# Nanobody designs against an Oceanobacillus PDZ domain-containing protein

The target is a PDZ domain-containing protein from Oceanobacillus.

Target sequence: MGIVHSSAKGNIGTEVLQVKESSTADTAEIKPNDIILEMDGDKITGYEAFELTLNKRAVHSYVHLIILRKNKRISVNCMVDNYPETY

Starting nanobody, numbered sequentially: QVQLVQSGGGLVQAGGSLRLSCAASVRDFDFVSFGWYRQAPGKQRELVADINLLGGTDYADSGKGRFTISRDNAKNTVYLQMNRLKPEDTAVYYCHAEDFLGPPSDAWGQGTQVTVSS

Backbone model:
């Protein structure tokens, strides 16, 4: 997905700190300071919840995210990134 | 579904204080944002204060420095503390909630009258 994120205060989502240029998060217009609250109906309480929930999704599938941006509720669909091929 | 029940309000002399309460019936109170609005007779409803999911607050100029919005997530309740009340603060006060989880939904409280006598 291409974000750097950290648990938001109060177990209320995970805050986007950075978005990698040309990532699937960038294409979905996820922005720094967004707070991700829900993925496919699953509540996101913080960093670990986001990672665990995302890890259950298939590569190239889409996840539906609910985001707090400033004081607005925003809905986006974002594709799960490819895994690196040769390592 | 969000349901809001307001309490507090009433008659107070100028310079006095009131605390309004708004109890929310929601699944996840922490994921709900709130605002207090007021409407005086013959006027449009106006925002007084709001509080986001993280406790960040914003205030209209009319109440800035006198009014404080707060939330108690343990009691599923939002408050508006109103100090140094003026006759101009006389209005029906409404709480408003927006639930950020699931399908978009919002709700209004039933309203409570605040009357400030000179």
């Amino acid at each position: 997905m291409g974000i750097v994120h950290s648990s938001a205060k109060g177990n209320i989502g995970t805050e986007v700190l950075q978005v990698k240029e040309s990532s699937t998060a960038d294409t979905a217009e996820i922005k720094p300071n967004d707070i991700i609250l829900e993925m496919d109906g699953d509540k996101i309480t913080g960093y670990e919840a986001f990672e665990l929930t995302l890890n259950k999704r298939a590569v190239h599938s889409y996840v539906h995210l609910i985001i707090l941006r400033k004081n607005k509720r925003i809905s986006v669909n974002c594709m799960v990134d490819n895994y690196p091929e040769t390592y | 579904q969000v349901q809001l029940v307001q309490s507090g309000g009433g008659l107070v002399q100028a310079g006095g204080s009131l605390r309004l309460s708004c109890a929310a019936s929601v699944r996840d109170f922490d994921f709900v944002s709130f605002g207090w609005y007021r409407q005086a007779p013959g006027k449009q409803r106006e925002l007084v204060a709001d509080i986001n999911l993280l406790g960040g607050t914003d205030y209209a100029d009319s109440g800035k420095g006198r009014f404080t919005i707060s939330r108690d997530n343990a009691k599923n309740t939002v408050y508006l503390q109103m100090n140094r009340l003026k006759p101009e603060d006389t209005a029906v006060y409404y709480c408003h909630a927006e639930d950020f989880l699931g399908p978009p939904s919002d709700a209004w409280g039933q309203g409570t009258q605040v009357t400030v006598s000179s």

All structures and binding outcomes here are computed predictions, not measurements.

## F31→Y/L53→I

In the F31→Y/L53→I variant, the binder's predicted hold on the target is stronger. In CDR1, Y31 keeps the phenylalanine's packing against target I12, L37 and K43 and adds a hydrogen bond to the target's I44 backbone. In CDR2, I53 touches the same target residues as the leucine (I12, L37 and L68), while binder L54 gains contact with L68. The new hydroxyl plausibly helps, although neither replacement is tested alone. This design becomes the incumbent.

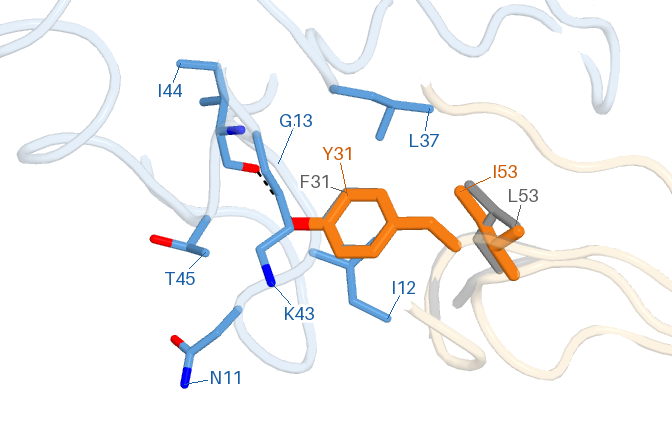
F31→Y/L53→I near target I12, L37, K43 and I44, with old side chains gray, new ones orange and target residues blue. The close-ups each come from a single predicted structure, whose polar contacts are dashed; a bond that most other predictions lack is treated as absent in the text.

## I53→P/D99→Q/F100→M

With I53→P/D99→Q/F100→M, the modelled complex seems more tightly bound. P53 keeps only target L68, and Q99 in CDR3, like the aspartate, merely grazes target R73. M100 gives up target L68 and K72 but retains L37 and R73, including a backbone hydrogen bond to R73.

Elsewhere, binder D50 gains a hydrogen bond to target N71, and binder N52 bonds to the target's K70 backbone and meets L68, which binder L54 leaves. A reseated CDR2 may outweigh the lost packing. All three replacements are carried forward.

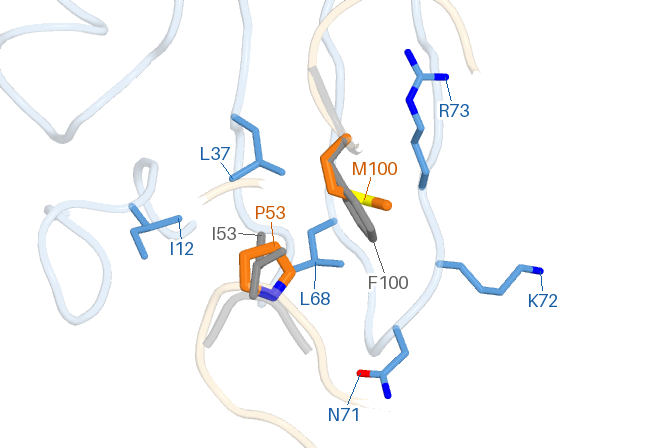
F100→M and I53→P near target L37, L68 and R73.

## Y31→D/T57→V/E98→F

Y31→D/T57→V/E98→F is predicted to render the binder far less potent than the incumbent, and no reliable pose emerges. Binder T57 and E98 only brush target N71 and R73, respectively. Y31 is much more engaged, so exchanging its ring for a short, charged side chain beside hydrophobic target I12 and L37 is a likely, though unisolated, cause.

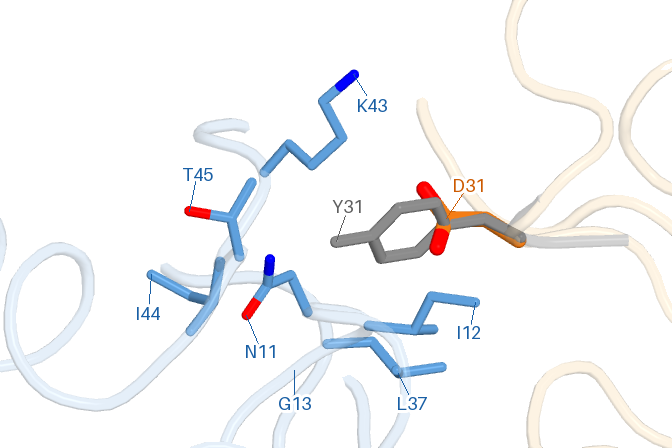
Y31→D, laid onto the incumbent's pose, near target I12, L37, K43 and I44.

## D28→N

Here D28→N is examined. Predicted binding is diminished by it. D28 in CDR1 forms a salt bridge with target K43, whereas N28 hardly reaches the lysine. Because the side chains are similar in size, the loss probably reflects the missing negative charge. D28 stays.

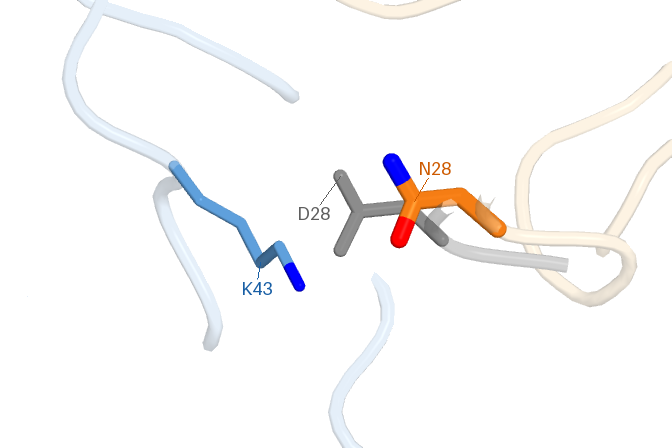
D28→N beside target K43.

## D28→Y/D30→V/D58→T

In the D28→Y/D30→V/D58→T variant, the predicted hold on the target is much weaker, and the binder cannot be placed with confidence. Tyrosine cannot supply the salt bridge to target K43, consistent with the asparagine result. Binder D30 rests against target I12 and binder D58 skims target N71, but their shares of the loss are unresolved.

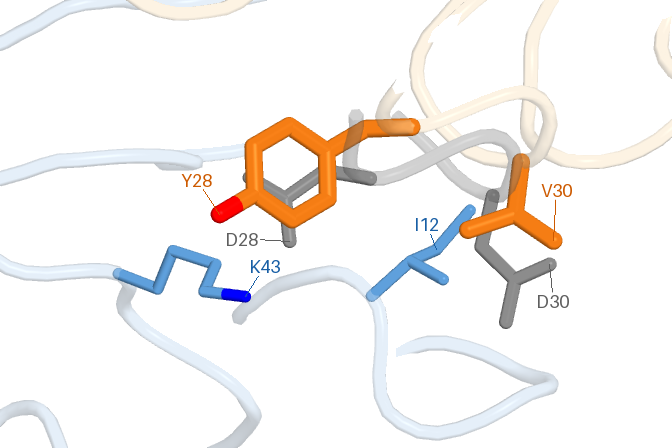
D28→Y and D30→V near target I12 and K43.

## D50→S/N52→Q/L101→R

With D50→S/N52→Q/L101→R, the modelled complex seems far more loosely bound and has no dependable geometry. In the incumbent, D50 and N52 both hydrogen-bond to target N71, and N52 also bonds to the target's K70 backbone. The longer glutamine may not fit this arrangement. Binder L101 lies against target L37 and K43, where arginine would bring positive charge next to a lysine.

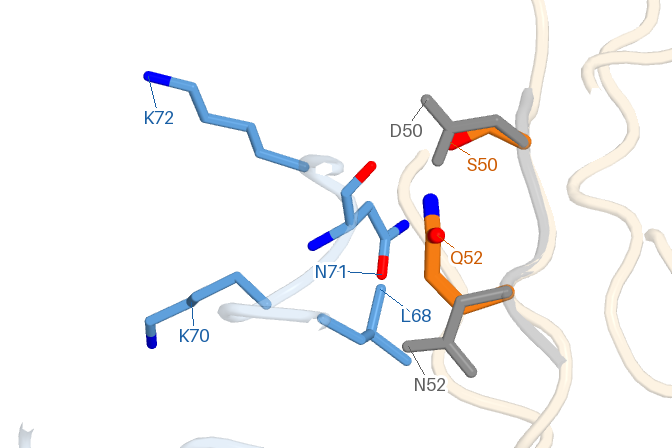
N52→Q and D50→S, laid onto the incumbent's pose, near target L68, K70 and N71.

## Y31→G/D50→N/G56→Y

Y31→G/D50→N/G56→Y may render the binder far less potent than the incumbent, as the prediction settles on no convincing pose. Glycine removes the side chain that packs against target I12, L37 and K43. The other replacements neutralize a partner of target N71 and add bulk near that residue, so any of them could contribute.

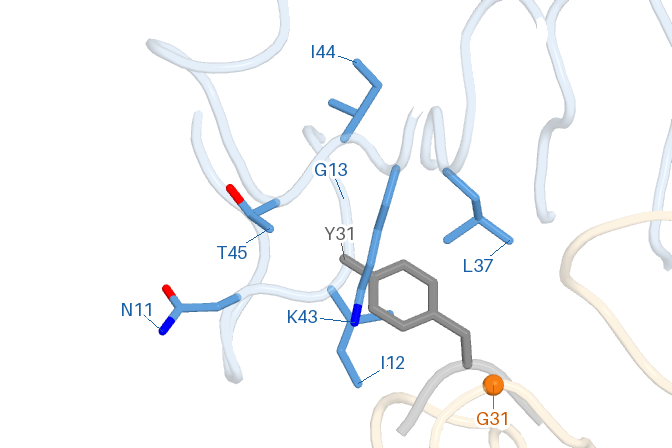
Y31→G near target I12, L37, K43 and I44.

## D50→H/M100→D/P103→F

Here D50→H/M100→D/P103→F is examined. Predicted binding is sharply diminished, leaving the binder's position uncertain. Aspartate at 100 would put a charge where methionine covers target L37, a probable cost even with target R73 nearby. The design also alters the binder's contact with target N71 and removes a CDR3 proline that scarcely meets R73.

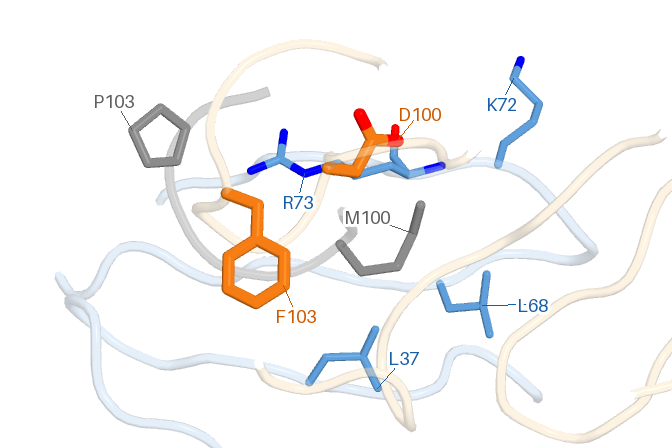
M100→D and P103→F, laid onto the incumbent's pose, near target L37 and R73.

## L54→I/L101→H

In the L54→I/L101→H variant, the predicted hold on the target is much weaker. I54 keeps target I35 and, along with binder P53, gains target I12. H101 stays against target K43 and contacts and hydrogen-bonds to target E38, but loses target L37. Binder Y31 also loses its bond to the target's I44 backbone. The new contacts apparently do not compensate for these losses, though the two replacements cannot be separated.

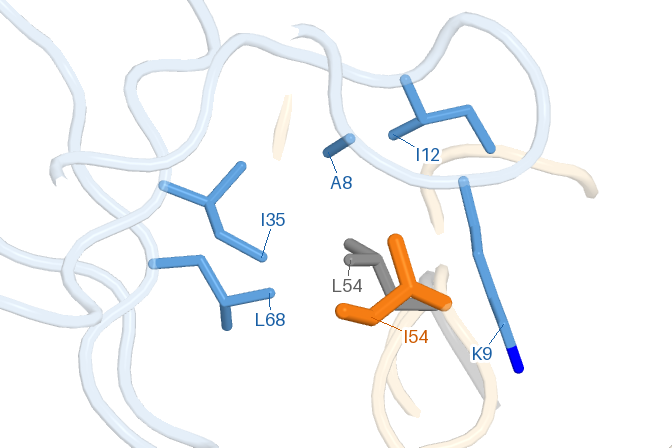
L54→I near target I12 and I35.

## D50→M

With D50→M, the modelled complex seems more tightly bound. Methionine packs against target N71 in place of the aspartate's hydrogen bond, while binder N52 loses its packing on N71 but stays hydrogen-bonded to it. The contacts alone do not explain the gain. One possibility is that a flexible, nonpolar side chain covers this spot without the cost of stripping water from a charge. This design becomes the incumbent.

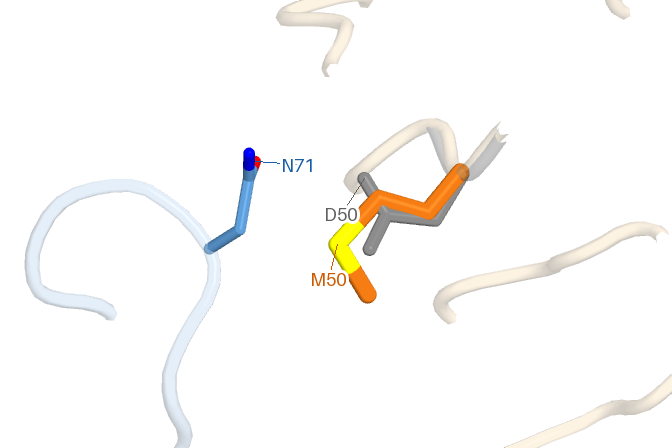
D50→M beside target N71.

## G56→F

G56→F is predicted to render the binder less potent than the incumbent. Glycine in this CDR2 position barely reaches target N71, whereas phenylalanine packs against target K70 and N71. However, binder N52 trades its hydrogen bond to N71 for a backbone-mediated one, and binder L54 shifts from target A8 toward I12. The ring may displace the loop enough to outweigh its added packing. G56 stays.

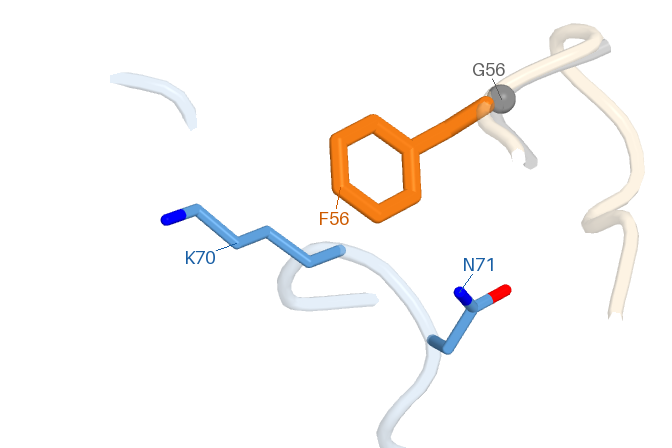
G56→F beside target K70 and N71.

## Y31→V/L54→H

Here Y31→V/L54→H is examined. Predicted binding is greatly diminished, and no trustworthy complex is obtained. In the current incumbent, Y31 hydrogen-bonds to the backbones of target N11 and I44, which valine's side chain cannot do. Binder L54 lies against target A8, K9 and I35, a largely nonpolar contact that may suit histidine poorly.

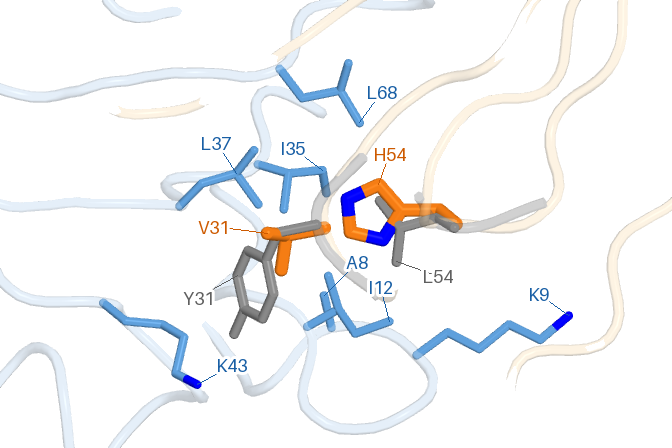
Y31→V and L54→H, laid onto the incumbent's pose, near target A8, I12, I35 and L37.

## Y31→K/G102→Y

In the Y31→K/G102→Y variant, the predicted hold on the target is much weaker, with no well-defined pose. Lysine replaces the aromatic ring with a positive charge near target K43. G102 in CDR3 makes backbone hydrogen bonds to target E38 and R73, and a bulky side chain could obstruct that close approach.

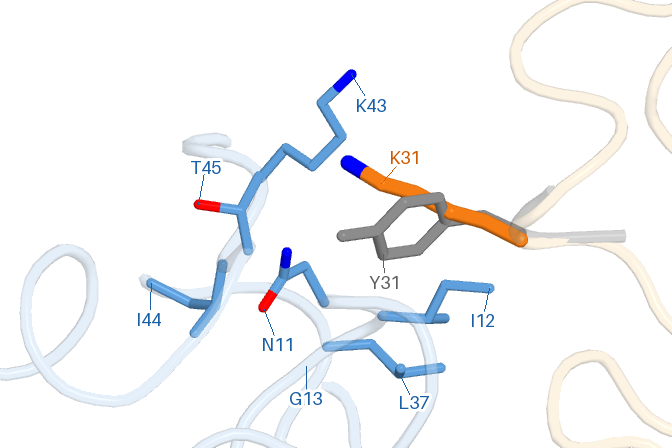
Y31→K, laid onto the incumbent's pose, near target I12, L37 and K43.

## P103→Q

With P103→Q, the modelled complex seems far more loosely bound, and the binder's placement becomes unreliable. P103 only grazes target R73, so its contacts do not account for the loss. Proline restricts the backbone and may hold CDR3 in the shape that presents binder residues 100 to 102, which would also fit the earlier design containing P103→F.

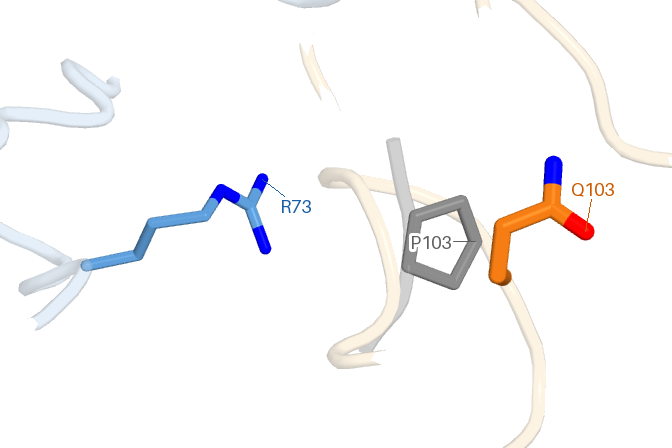
P103→Q beside target R73.

## Y31→D/L54→Q

Y31→D/L54→Q may render the binder far less potent than the incumbent, with no credible pose predicted. Both replacements put polar groups where the binder covers hydrophobic side chains, namely target I12 and L37 at position 31 and target A8 and I35 at position 54. Any attraction between the aspartate and target K43 appears insufficient to offset this.

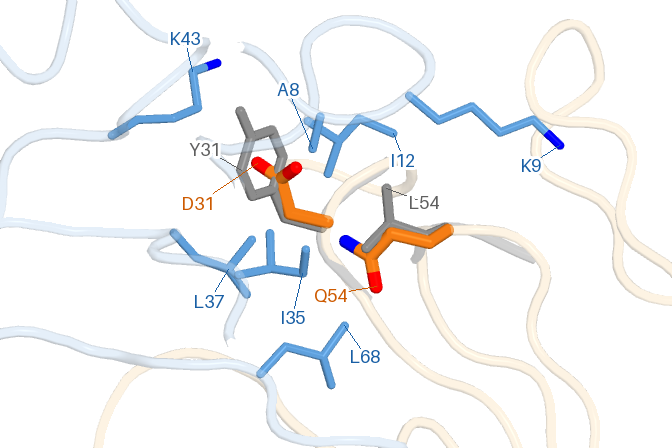
Y31→D and L54→Q, laid onto the incumbent's pose, near target I12, I35, L37 and K43.

## Y31→V/L54→I/G102→R

Here Y31→V/L54→I/G102→R is examined. Predicted binding is strongly diminished, and the binder again lacks a reliable pose. Positions 31 and 54 remain hydrophobic, but valine lacks the reach and hydroxyl of tyrosine. Arginine at 102 could crowd the backbone bonds to target E38 and R73, and adds positive charge near the latter.

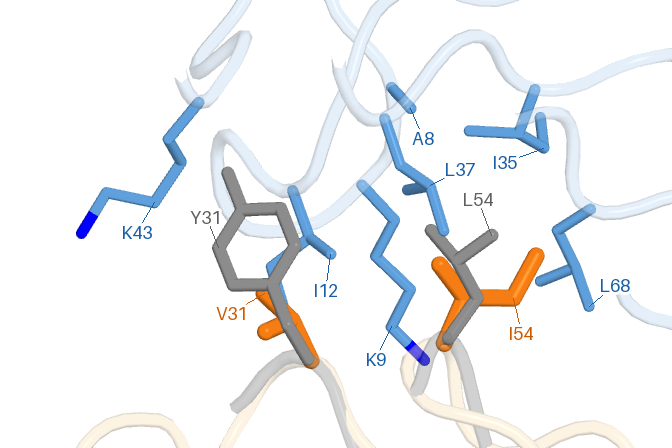
Y31→V and L54→I, laid onto the incumbent's pose, near target A8, I12, I35 and L37.

## Overall design and target preferences

The best design carries F31→Y/D50→M/L53→P/D99→Q/F100→M relative to the start. It is predicted to bind far more strongly than the starting nanobody, and its modelled interface is confident.

Final sequence: QVQLVQSGGGLVQAGGSLRLSCAASVRDFDYVSFGWYRQAPGKQRELVAMINPLGGTDYADSGKGRFTISRDNAKNTVYLQMNRLKPEDTAVYYCHAEQMLGPPSDAWGQGTQVTVSS

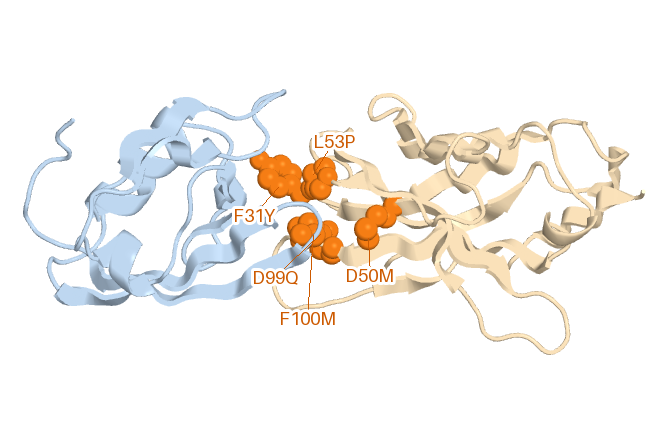
The final complex, with the target pale blue, the binder pale orange and side chains that differ from the start as orange spheres.

The predictions favor a binder that covers the target's hydrophobic I12, I35, L37 and L68 while satisfying the polar groups around them. In CDR1, they favor an acid at 28 for target K43 and tyrosine at 31, which combines packing with hydrogen bonds to the target backbone. Every design that replaces Y31 is predicted to bind far more weakly, although each also carries other replacements.

In CDR2, methionine is preferred to aspartate at 50, beside target N71. The best design also keeps N52 for hydrogen bonds to target K70 and N71, and L54 for packing on target A8, K9 and I35. In CDR3, nonpolar M100 and L101 cover target L37, the backbones of M100 and G102 engage target R73, G102 also bonds to target E38, and P104 rests against R73.

Single replacements argue against neutralizing binder D28, placing a bulky ring at G56 or giving up P103. Combined replacements suggest, less firmly, avoiding small or charged residues at 31, polar or charged residues at 54, 100 and 101, and large side chains at 102.